# Antibody Fv variants against the S4 domain of tyrosine-tRNA ligase

The target is the S4 RNA-binding domain of tyrosine-tRNA ligase from Trichormus variabilis.

Target sequence: VKLAYLLGATGLCKSTGEGKRKIQEGGVRLDGDRISDADTIFQQPDELQGRVLQVGKNKFVRLVL

Starting Fv, with heavy (HC) and light (LC) chains each numbered sequentially: VH: QVQLVQSGAEVKKPGSSVKVSCKASGYGFEVLAFSWVRQAPGQGLEYLGYIILVLDGINYNEKFKGRVTITADKSTSTAYMELSSLRSEDTAVYYCARRSIVFEGNRQGEVWGQGTMVTVSS VL: DVVMTQSPLSLPVTLGQPASISCRSSQSLYHSFLGNNLNWFQQRPGQSPRRLIYKASIRDSGVPDRFSGSGSGTDFTLKISRVEAEDVGVYYCMQTLHNPRTFGQGTKLEIK

Predicted complex (target, then binder):
């Protein structure tokens, strides 16, 4: 799954397109670490399990697969 | 407000297959996981596997070694479990359950279907 | 597979008295981000299972506060502070950290 798609699916962003823009703007973090590659892809559950996806300062979700 | 409705009871012969459906109603979806659990008559609970929809991620209990196939149809909000090469030991009630993979605050609901009795007899 | 061992397997209780069920795992269920990956379920006679507790100690929505969970690592406890008639059923623990997910054997709670 693409990170931008996941941002839309979780509701952190309104769409995949907004997800891409937020990554490019430097507004996306995974476990507090900034992710700047808008083409970032996750394929295995262990890449995401227990991690916190963040957009801006105030929007967080924890993924519990 | 979220409900899971499973398909009806089935009687099957040994060696055949069964496919049980589990339809979620009234809910959006991409961050759901569906689990399958069975219970033989008078026995405890046994986990079969799960599917995580956003990843198309599937995990199977290796005990069933290729006999179980778990799928989902996002357009109908329906999860499926198929068990092949049926044996009398597979006689059980089969349950589906769904949950969100997003944990925000303390909101993580889990909903169970009503169960589907599968009887395998010659 | 991770073995989950419940004790006792049969639990007769007088109405209004407390009940306690132990669950031990053959491996640690602790995860640094997820916490303790242990759920408790109730199955009333003739019904589907219902989750009561997740992450060892968090009550699910709509679960009465007389149910509580505690423990960490390999040792977990479900407590009912005052047993009511509606609490009759079988209680299961389940670990969610290791594949496959595995249940305990169940504890049958009965009113004496």
């Amino acid at each position: 799954v693409k990170l931008a798609y996941l941002l839309g699916a979780t509701g952190l962003c309104k769409s995949t397109g907004e997800g891409k823009r937020k990554i490019q703007e430097g507004g996306v973090r995974l476990d507090g670490d900034r992710i700047s590659d808008a083409d970032t892809i996750f394929q295995q559950p262990d890449e995401l399990q227990g991690r916190v996806l963040q957009v801006g300062k105030n929007k967080f979700v924890r993924l519990v697969l | 407000q979220v409900q899971l409705v499973q398909s009806g009871a089935e009687v099957k012969k040994p060696g055949s297959s069964v496919k049980v459906s589990c339809k979620a109603s009234g809910y959006g979806f991409e961050v759901l996981a569906f689990s399958w659990v069975r219970q033989a008559p008078g026995q405890g609970l046994e986990y079969l596997g799960y599917i995580i929809l956003v990843l198309d991620g599937i995990n199977y209990n290796e005990k069933f070694k290729g006999r179980v196939t778990i799928t989902a149809d996002k357009s109908t909000s329906t999860a499926y479990m198929e068990l092949s090469s049926l044996r009398s030991e597979d006689t059980a009630v089969y349950y589906c359950a769904r949950r969100s993979i997003v944990f925000e605050g303390n909101r993580q609901g889990e909903v169970w279907g009503q169960g589907t009795m599968v009887t395998v007899s010659s | 597979d991770v073995v989950m061992t419940q004790s006792p397997l049969s639990l007769p209780v007088t109405l209004g008295q407390p009940a306690s069920i132990s669950c031990r795992s053959s491996q640690s269920l602790y995860h640094s981000f997820l916490g303790n990956n242990l759920n408790w379920f109730q199955q009333r006679p003739g019904q589907s299972p219902r989750r009561l507790i997740y992450k060892a100690s968090i009550r699910d929505s709509g679960v009465p506060d007389r149910f509580s969970g505690s423990g960490s690592g390999t040792d977990f406890t479900l407590k009912i502070s005052r047993v009511e008639a509606e609490d009759v059923g079988v209680y299961y623990c389940m670990q969610t950290l290791h594949n496959p997910r595995t249940f305990g054997q169940g504890t049958k709670l009965e009113i004496k």

Every structure and outcome here is a prediction model's view of the interface, not a lab measurement.

## Step 1: LC Phe33 to Arg

The LC Phe33 to Arg variant is predicted to bind the target more strongly than the starting sequence. In CDR-L1, Phe only grazes target Gly50 and Arg62. Arg hydrogen bonds to the target Gln49 backbone, lies against Gly50 and Arg51, and makes a backbone hydrogen bond with Arg62. These gains apparently outweigh the like charge of target Arg51, and the variant becomes the parent sequence.

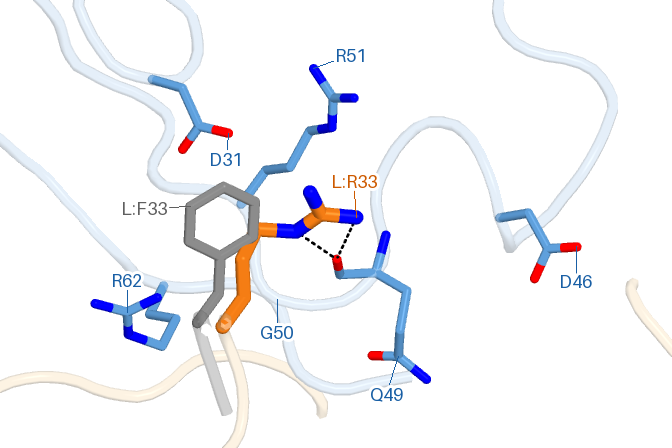
LC Phe33 to Arg near target Gln49, Gly50, Arg51 and Arg62, with the old side chain gray, the new one orange and target residues blue. In every panel, a dashed line is a polar contact in that particular model; the text follows the consensus of the predictions, so the two can differ.

## Step 2: HC Glu104 to Val

HC Glu104 to Val makes for an essentially unchanged binder in the prediction. This CDR-H3 Glu rests against target Val61, while Val finds no stable contact. That suggests the contact is worth little, and the parent sequence keeps Glu.

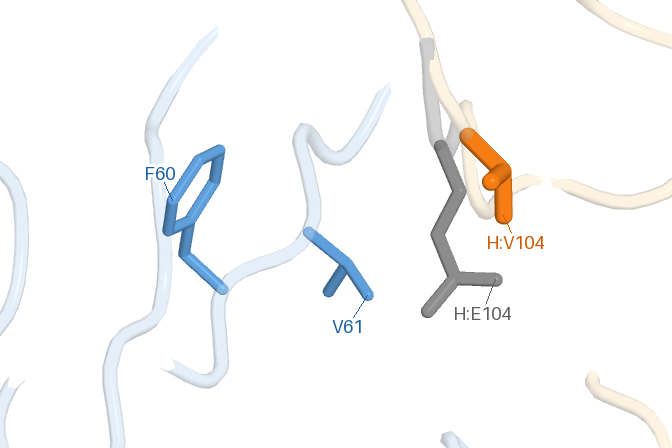
HC Glu104 to Val beside target Phe60 and Val61.

## Step 3: HC Phe103 to Glu

For HC Phe103 to Glu, the model expects binding to rise. Both residues pair backbone to backbone with target Arg62 and touch Val64. Glu also lies along that arginine and forms a salt bridge with it, so a polar side chain plausibly suits this charged strand better than a phenyl ring. The change is carried forward.

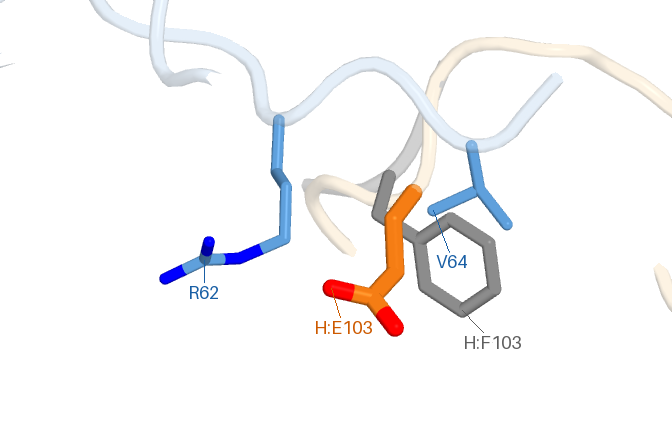
HC Phe103 to Glu with target Arg62 and Val64.

## Step 4: HC Val54 to Ala

Computed against the parent sequence, HC Val54 to Ala is negative for binding. In CDR-H2, Val sits against Tyr5 and Leu6 of a target helix, whereas Ala just brushes target Tyr5 and Ala9. Lost hydrophobic packing is the likely cost, even though LC Arg101 gains a hydrogen bond to the target Leu65 backbone. Val stays.

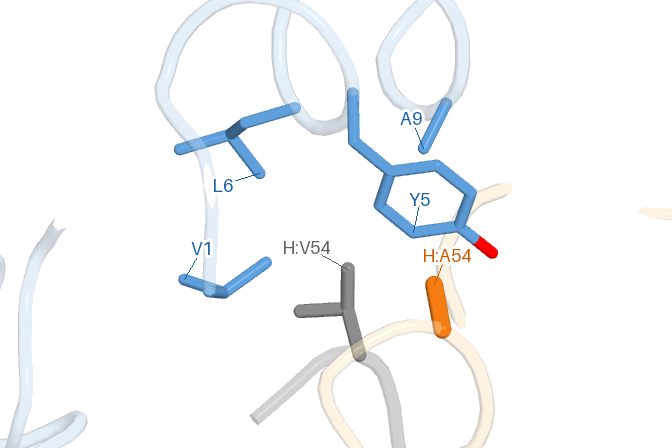
HC Val54 to Ala near target Tyr5, Leu6 and Ala9.

## Step 5: HC Val54 to Leu and HC Glu104 to Met

With HC Val54 to Leu and HC Glu104 to Met, the variant is predicted to bind less strongly than the parent sequence. Leu keeps target Tyr5 and Leu6 and also reaches Val1, while Met touches target Val61 as Glu did. The contacts don't explain the drop, and neither change can be blamed alone. Both are discarded.

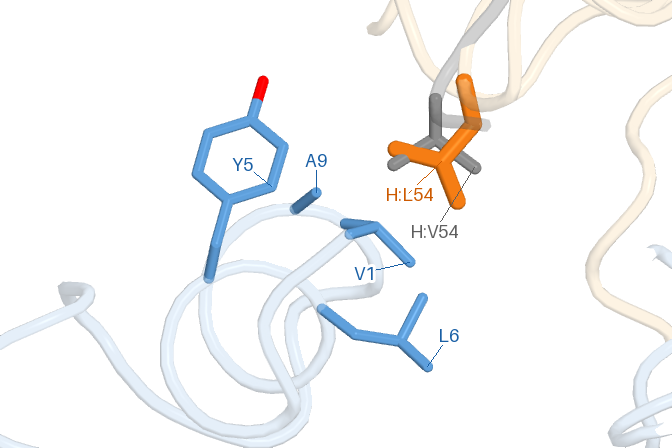
HC Val54 to Leu near target Val1, Tyr5 and Leu6.

## Step 6: HC Glu104 to Asp

HC Glu104 to Asp gives about the same predicted binding. The shorter acid still meets target Val61. Nearby, HC Ile101 loses its packing with target Leu65 and HC Glu103 loses its salbridge to target Arg62, which hints that neither interaction is essential. The parent sequence stands.

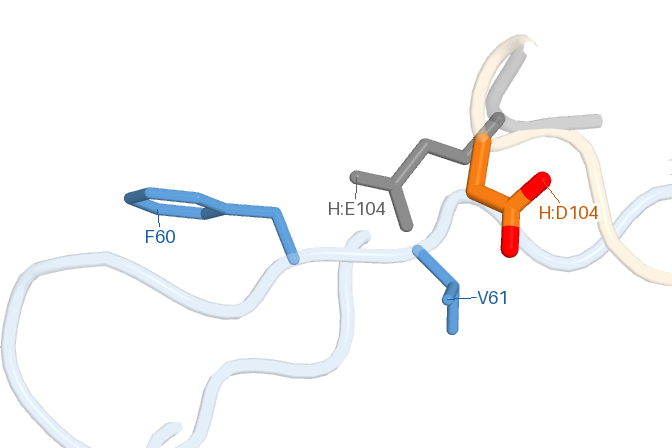
HC Glu104 to Asp beside target Phe60 and Val61.

## Step 7: HC Ile101 to Tyr and HC Val102 to Phe

For HC Ile101 to Tyr with HC Val102 to Phe, the model expects binding to fall sharply. In the parent sequence, Ile pairs its backbone with target Val64 and touches Leu65, while Val nestles against target Thr10 and Val61. The aromatic replacements cannot be placed with confidence. Two rings may be too bulky for this close approach of CDR-H3, though their separate effects are unknown. Neither is kept.

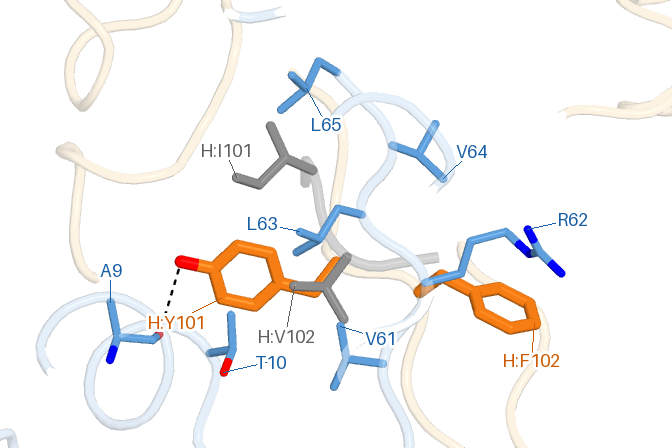
HC Ile101 to Tyr and HC Val102 to Phe with target Thr10, Val61, Val64 and Leu65.

## Step 8: HC Gly57 to Leu and HC Glu104 to Ile

HC Gly57 to Leu plus HC Glu104 to Ile computes as positive for binding. Gly in CDR-H2 has no stable partner, but Leu reaches target Pro45, and Ile keeps the contact with target Val61. LC Arg101 gains a hydrogen bond to the target Leu65 backbone, while HC Leu55 lets go of target Pro45 and HC Ile101 of target Leu65. The new side chain against proline may help, but this step doesn't isolate it. Both changes enter the parent sequence.

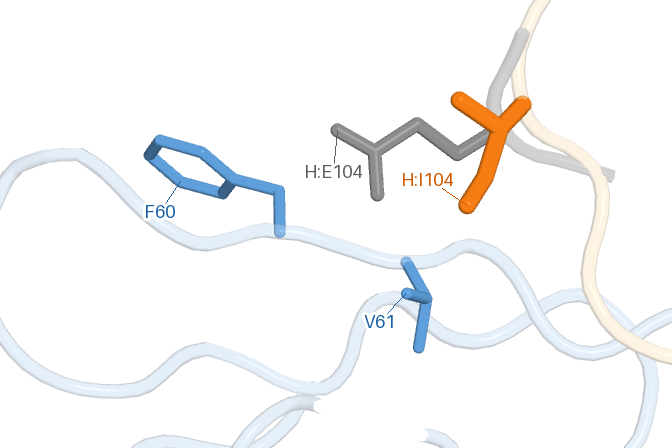
HC Glu104 to Ile beside target Phe60 and Val61.

## Step 9: LC Arg33 to Trp

The LC Arg33 to Trp variant is predicted to bind far less strongly than the parent sequence. Trp retains target Gly50 and the backbone hydrogen bond with Arg62, but gives up the bond to the Gln49 backbone and the packing against Arg51. A rigid ring probably cannot reproduce the reach of arginine's flexible, hydrogen-donating side chain. Arg stays.

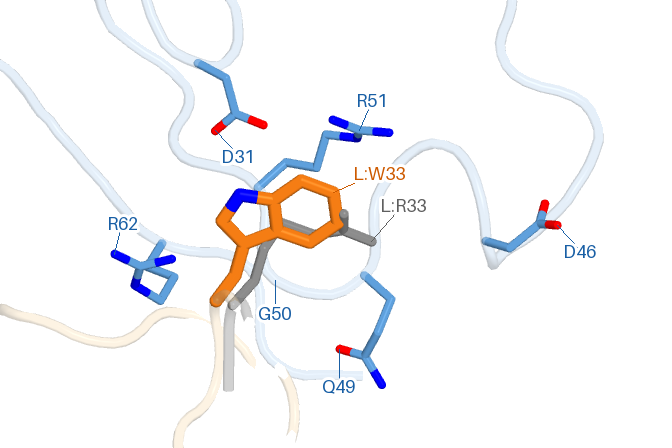
LC Arg33 to Trp near target Gln49, Gly50, Arg51 and Arg62.

## Step 10: HC Ala33 to His and HC Leu57 to His

Together, HC Ala33 to His and HC Leu57 to His make for a better predicted binder. In CDR-H1, His33 grazes target Leu65 where Ala had no lasting contact, and HC His57 takes over the contact with target Pro45. HC Ile52 and Leu55 now also reach that proline, and HC Arg99 settles against target Val64. The benefit may come from this closer fit of the neighbors, with neither histidine separately credited. Both are carried forward.

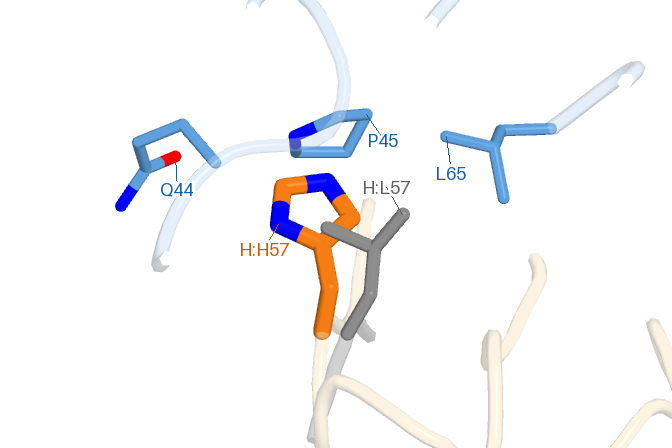
HC Leu57 to His with target Gln44, Pro45 and Leu65.

## Step 11: LC Arg33 to Tyr

For LC Arg33 to Tyr, binding is expected to fall. Tyr touches only target Gly50, losing the Gln49 hydrogen bond and the Arg51 contact, and HC Ile52 slips off target Pro45. Phe, Trp and Tyr all lack that bond and all trail Arg, which supports its importance. Arg is retained.

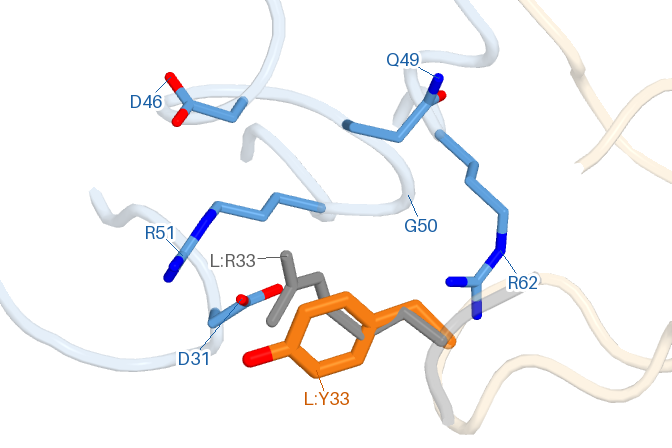
LC Arg33 to Tyr near target Gln49, Gly50 and Arg51.

## Step 12: HC Ile104 to Val

Computed against the parent sequence, HC Ile104 to Val is roughly flat for binding. Ile now spans target Phe60, Val61 and Arg62, while Val, one carbon smaller, misses Phe60. That extra reach seems to matter little, and Ile remains.

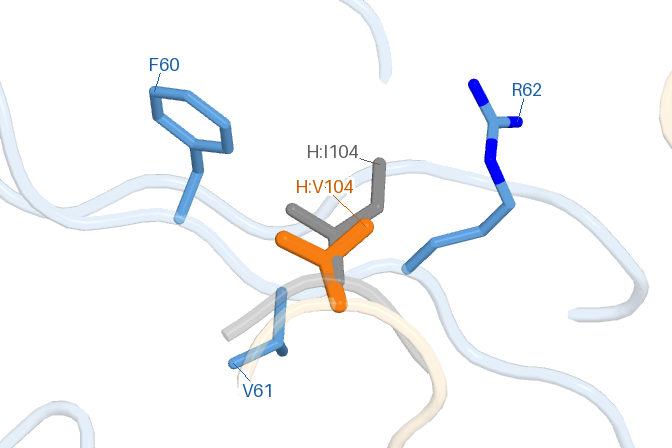
HC Ile104 to Val beside target Phe60, Val61 and Arg62.

## Step 13: HC Val102 to Tyr

The HC Val102 to Tyr variant is modelled as binding less strongly than the parent sequence. Tyr still meets target Thr10 and Val61, but HC Val31 loses target Thr10 and HC Glu103 loses its salt bridge, while HC Val54 picks up target Val1. The ring probably crowds its neighbors, which would fit step 7 too. Val is kept.

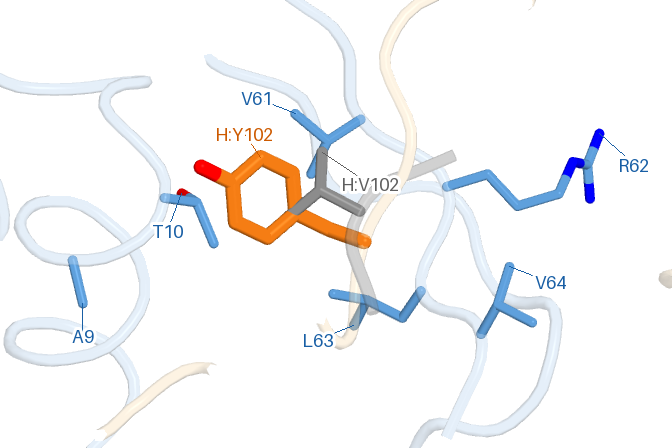
HC Val102 to Tyr with target Thr10, Val61 and Arg62.

## Step 14: LC Arg101 to Ile

LC Arg101 to Ile leaves predicted binding about where it was. This CDR-L3 Arg only skims target Leu65 in the current parent sequence, and Ile makes no consistent contact. The position looks peripheral, and the change is not adopted.

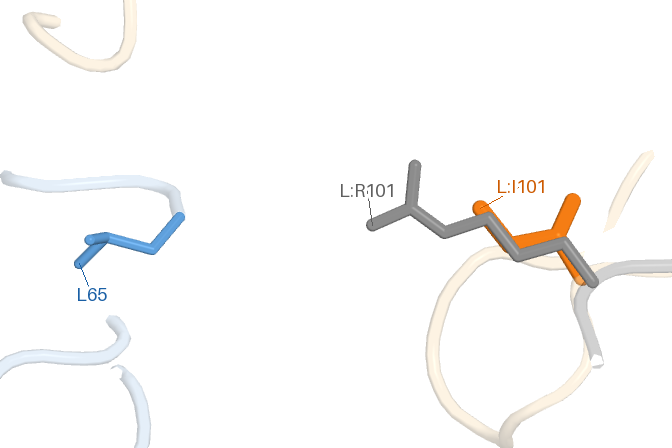
LC Arg101 to Ile near target Leu65.

## Step 15: HC Val102 to Met and HC Glu103 to Gln

For HC Val102 to Met with HC Glu103 to Gln, the model expects binding to hold. Flexible Met keeps target Thr10 and Val61. Gln preserves the backbone pairing with target Arg62 and the Val64 contact, but loses the salt bridge and packing with Arg62. HC Ile52 also leaves target Pro45. The charge therefore seems dispensable, unless Met is compensating. The parent sequence is unchanged.

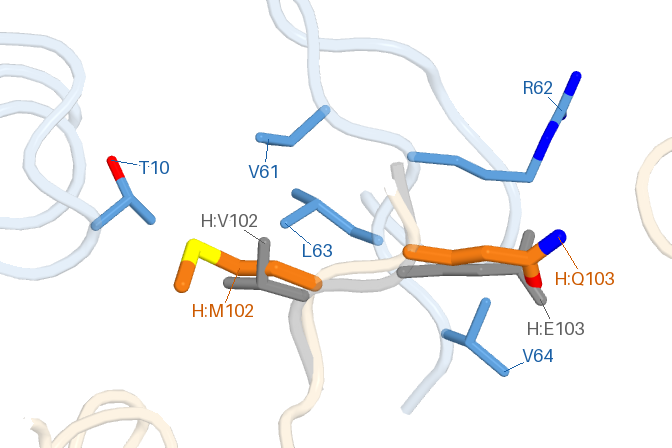
HC Val102 to Met and HC Glu103 to Gln with target Thr10, Val61, Arg62 and Val64.

## Step 16: HC Ile104 to Asp

HC Ile104 to Asp computes as about neutral for binding. Asp keeps target Val61 but drops Phe60 and Arg62. With an acid doing as well as Ile, the gain in step 8 more plausibly came from HC position 57, although the background differs. Ile stays.

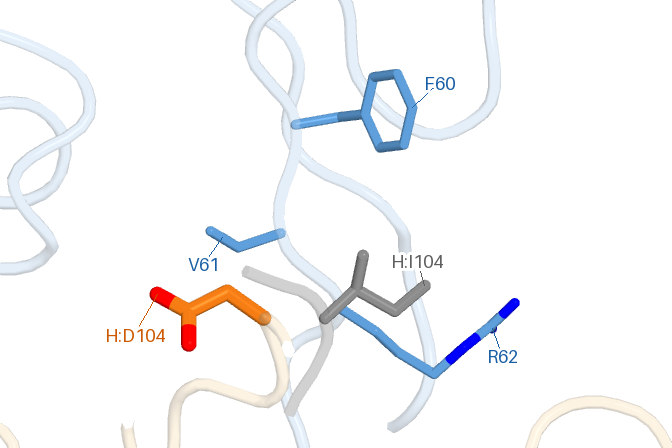
HC Ile104 to Asp beside target Phe60, Val61 and Arg62.

## Step 17: HC Glu30 to Gln

The HC Glu30 to Gln variant is predicted to bind about as strongly as the parent sequence. At this CDR-H1 position, acid and amide both lean on target Tyr5 and hydrogen bond to it, so the charge appears unnecessary. Glu is retained.

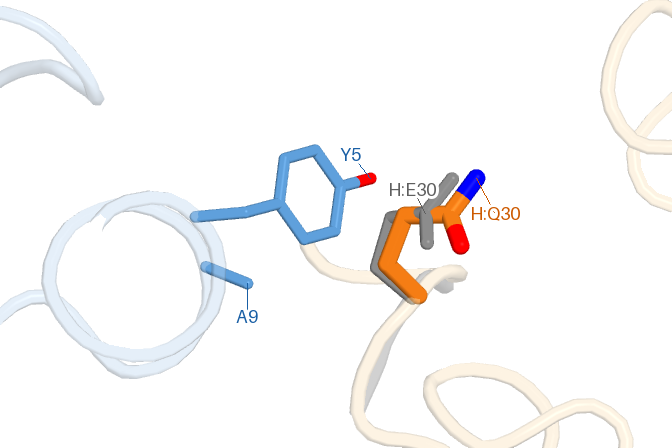
HC Glu30 to Gln near target Tyr5 and Ala9.

## Step 18: HC His57 to Ser and LC Leu34 to Gln

HC His57 to Ser with LC Leu34 to Gln makes for a far worse predicted binder. Ser still touches target Pro45. In CDR-L1, Leu covers target Gln49, Gly50 and Val64, whereas Gln keeps only Gln49, and HC Arg99 loses its packing against target Val64 as well. Uncovering that valine is a plausible cause, but the smaller Ser may share the blame. Neither change is kept.

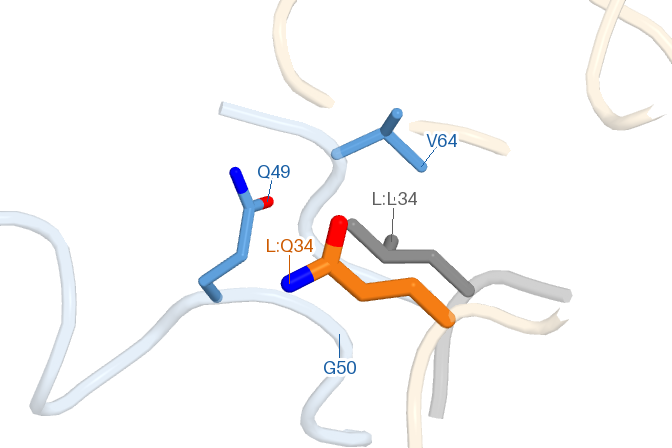
LC Leu34 to Gln with target Gln49, Gly50 and Val64.

## The best design and what the target wants

The best design is the parent sequence from step 10, predicted to bind far better than the start. It differs by HC His33, His57, Glu103 and Ile104, and LC Arg33, and its interface is modelled with confidence.

Final sequence: VH: QVQLVQSGAEVKKPGSSVKVSCKASGYGFEVLHFSWVRQAPGQGLEYLGYIILVLDHINYNEKFKGRVTITADKSTSTAYMELSSLRSEDTAVYYCARRSIVEIGNRQGEVWGQGTMVTVSS VL: DVVMTQSPLSLPVTLGQPASISCRSSQSLYHSRLGNNLNWFQQRPGQSPRRLIYKASIRDSGVPDRFSGSGSGTDFTLKISRVEAEDVGVYYCMQTLHNPRTFGQGTKLEIK

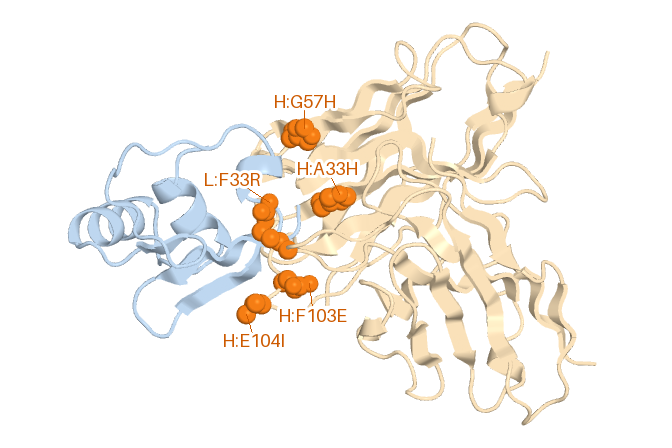
The whole final complex, with the target pale blue, the binder pale orange and side chains that differ from the start as orange spheres.

The predictions favor a CDR-H3 that runs along the target's C-terminal stretch. HC Ile101 and Glu103 pair their backbones with target Val64 and Arg62, and HC Arg99 hydrogen bonds to the backbone of target Val64 and Leu65. HC position 102 suits a nonaromatic hydrophobic residue and 103 a polar one, with Val and Glu matched by Met and Gln as a pair.

On the light chain, they favor Arg at 33 to reach the target Gln49 backbone, and probably a hydrophobic Leu at 34 to cover target Val64. In CDR-H2, they favor Val54 against target Tyr5 and Leu6, and a sizeable side chain at 57 against target Pro45, though 57 only ever changes alongside another position. HC position 104 is permissive, HC position 30 accepts Gln, and LC position 101 accepts Ile.

The predictions argue against aromatics at LC position 33 or HC position 102, paired rings at HC positions 101 and 102, trimming HC Val54 to Ala, and combining HC Ser57 with LC Gln34.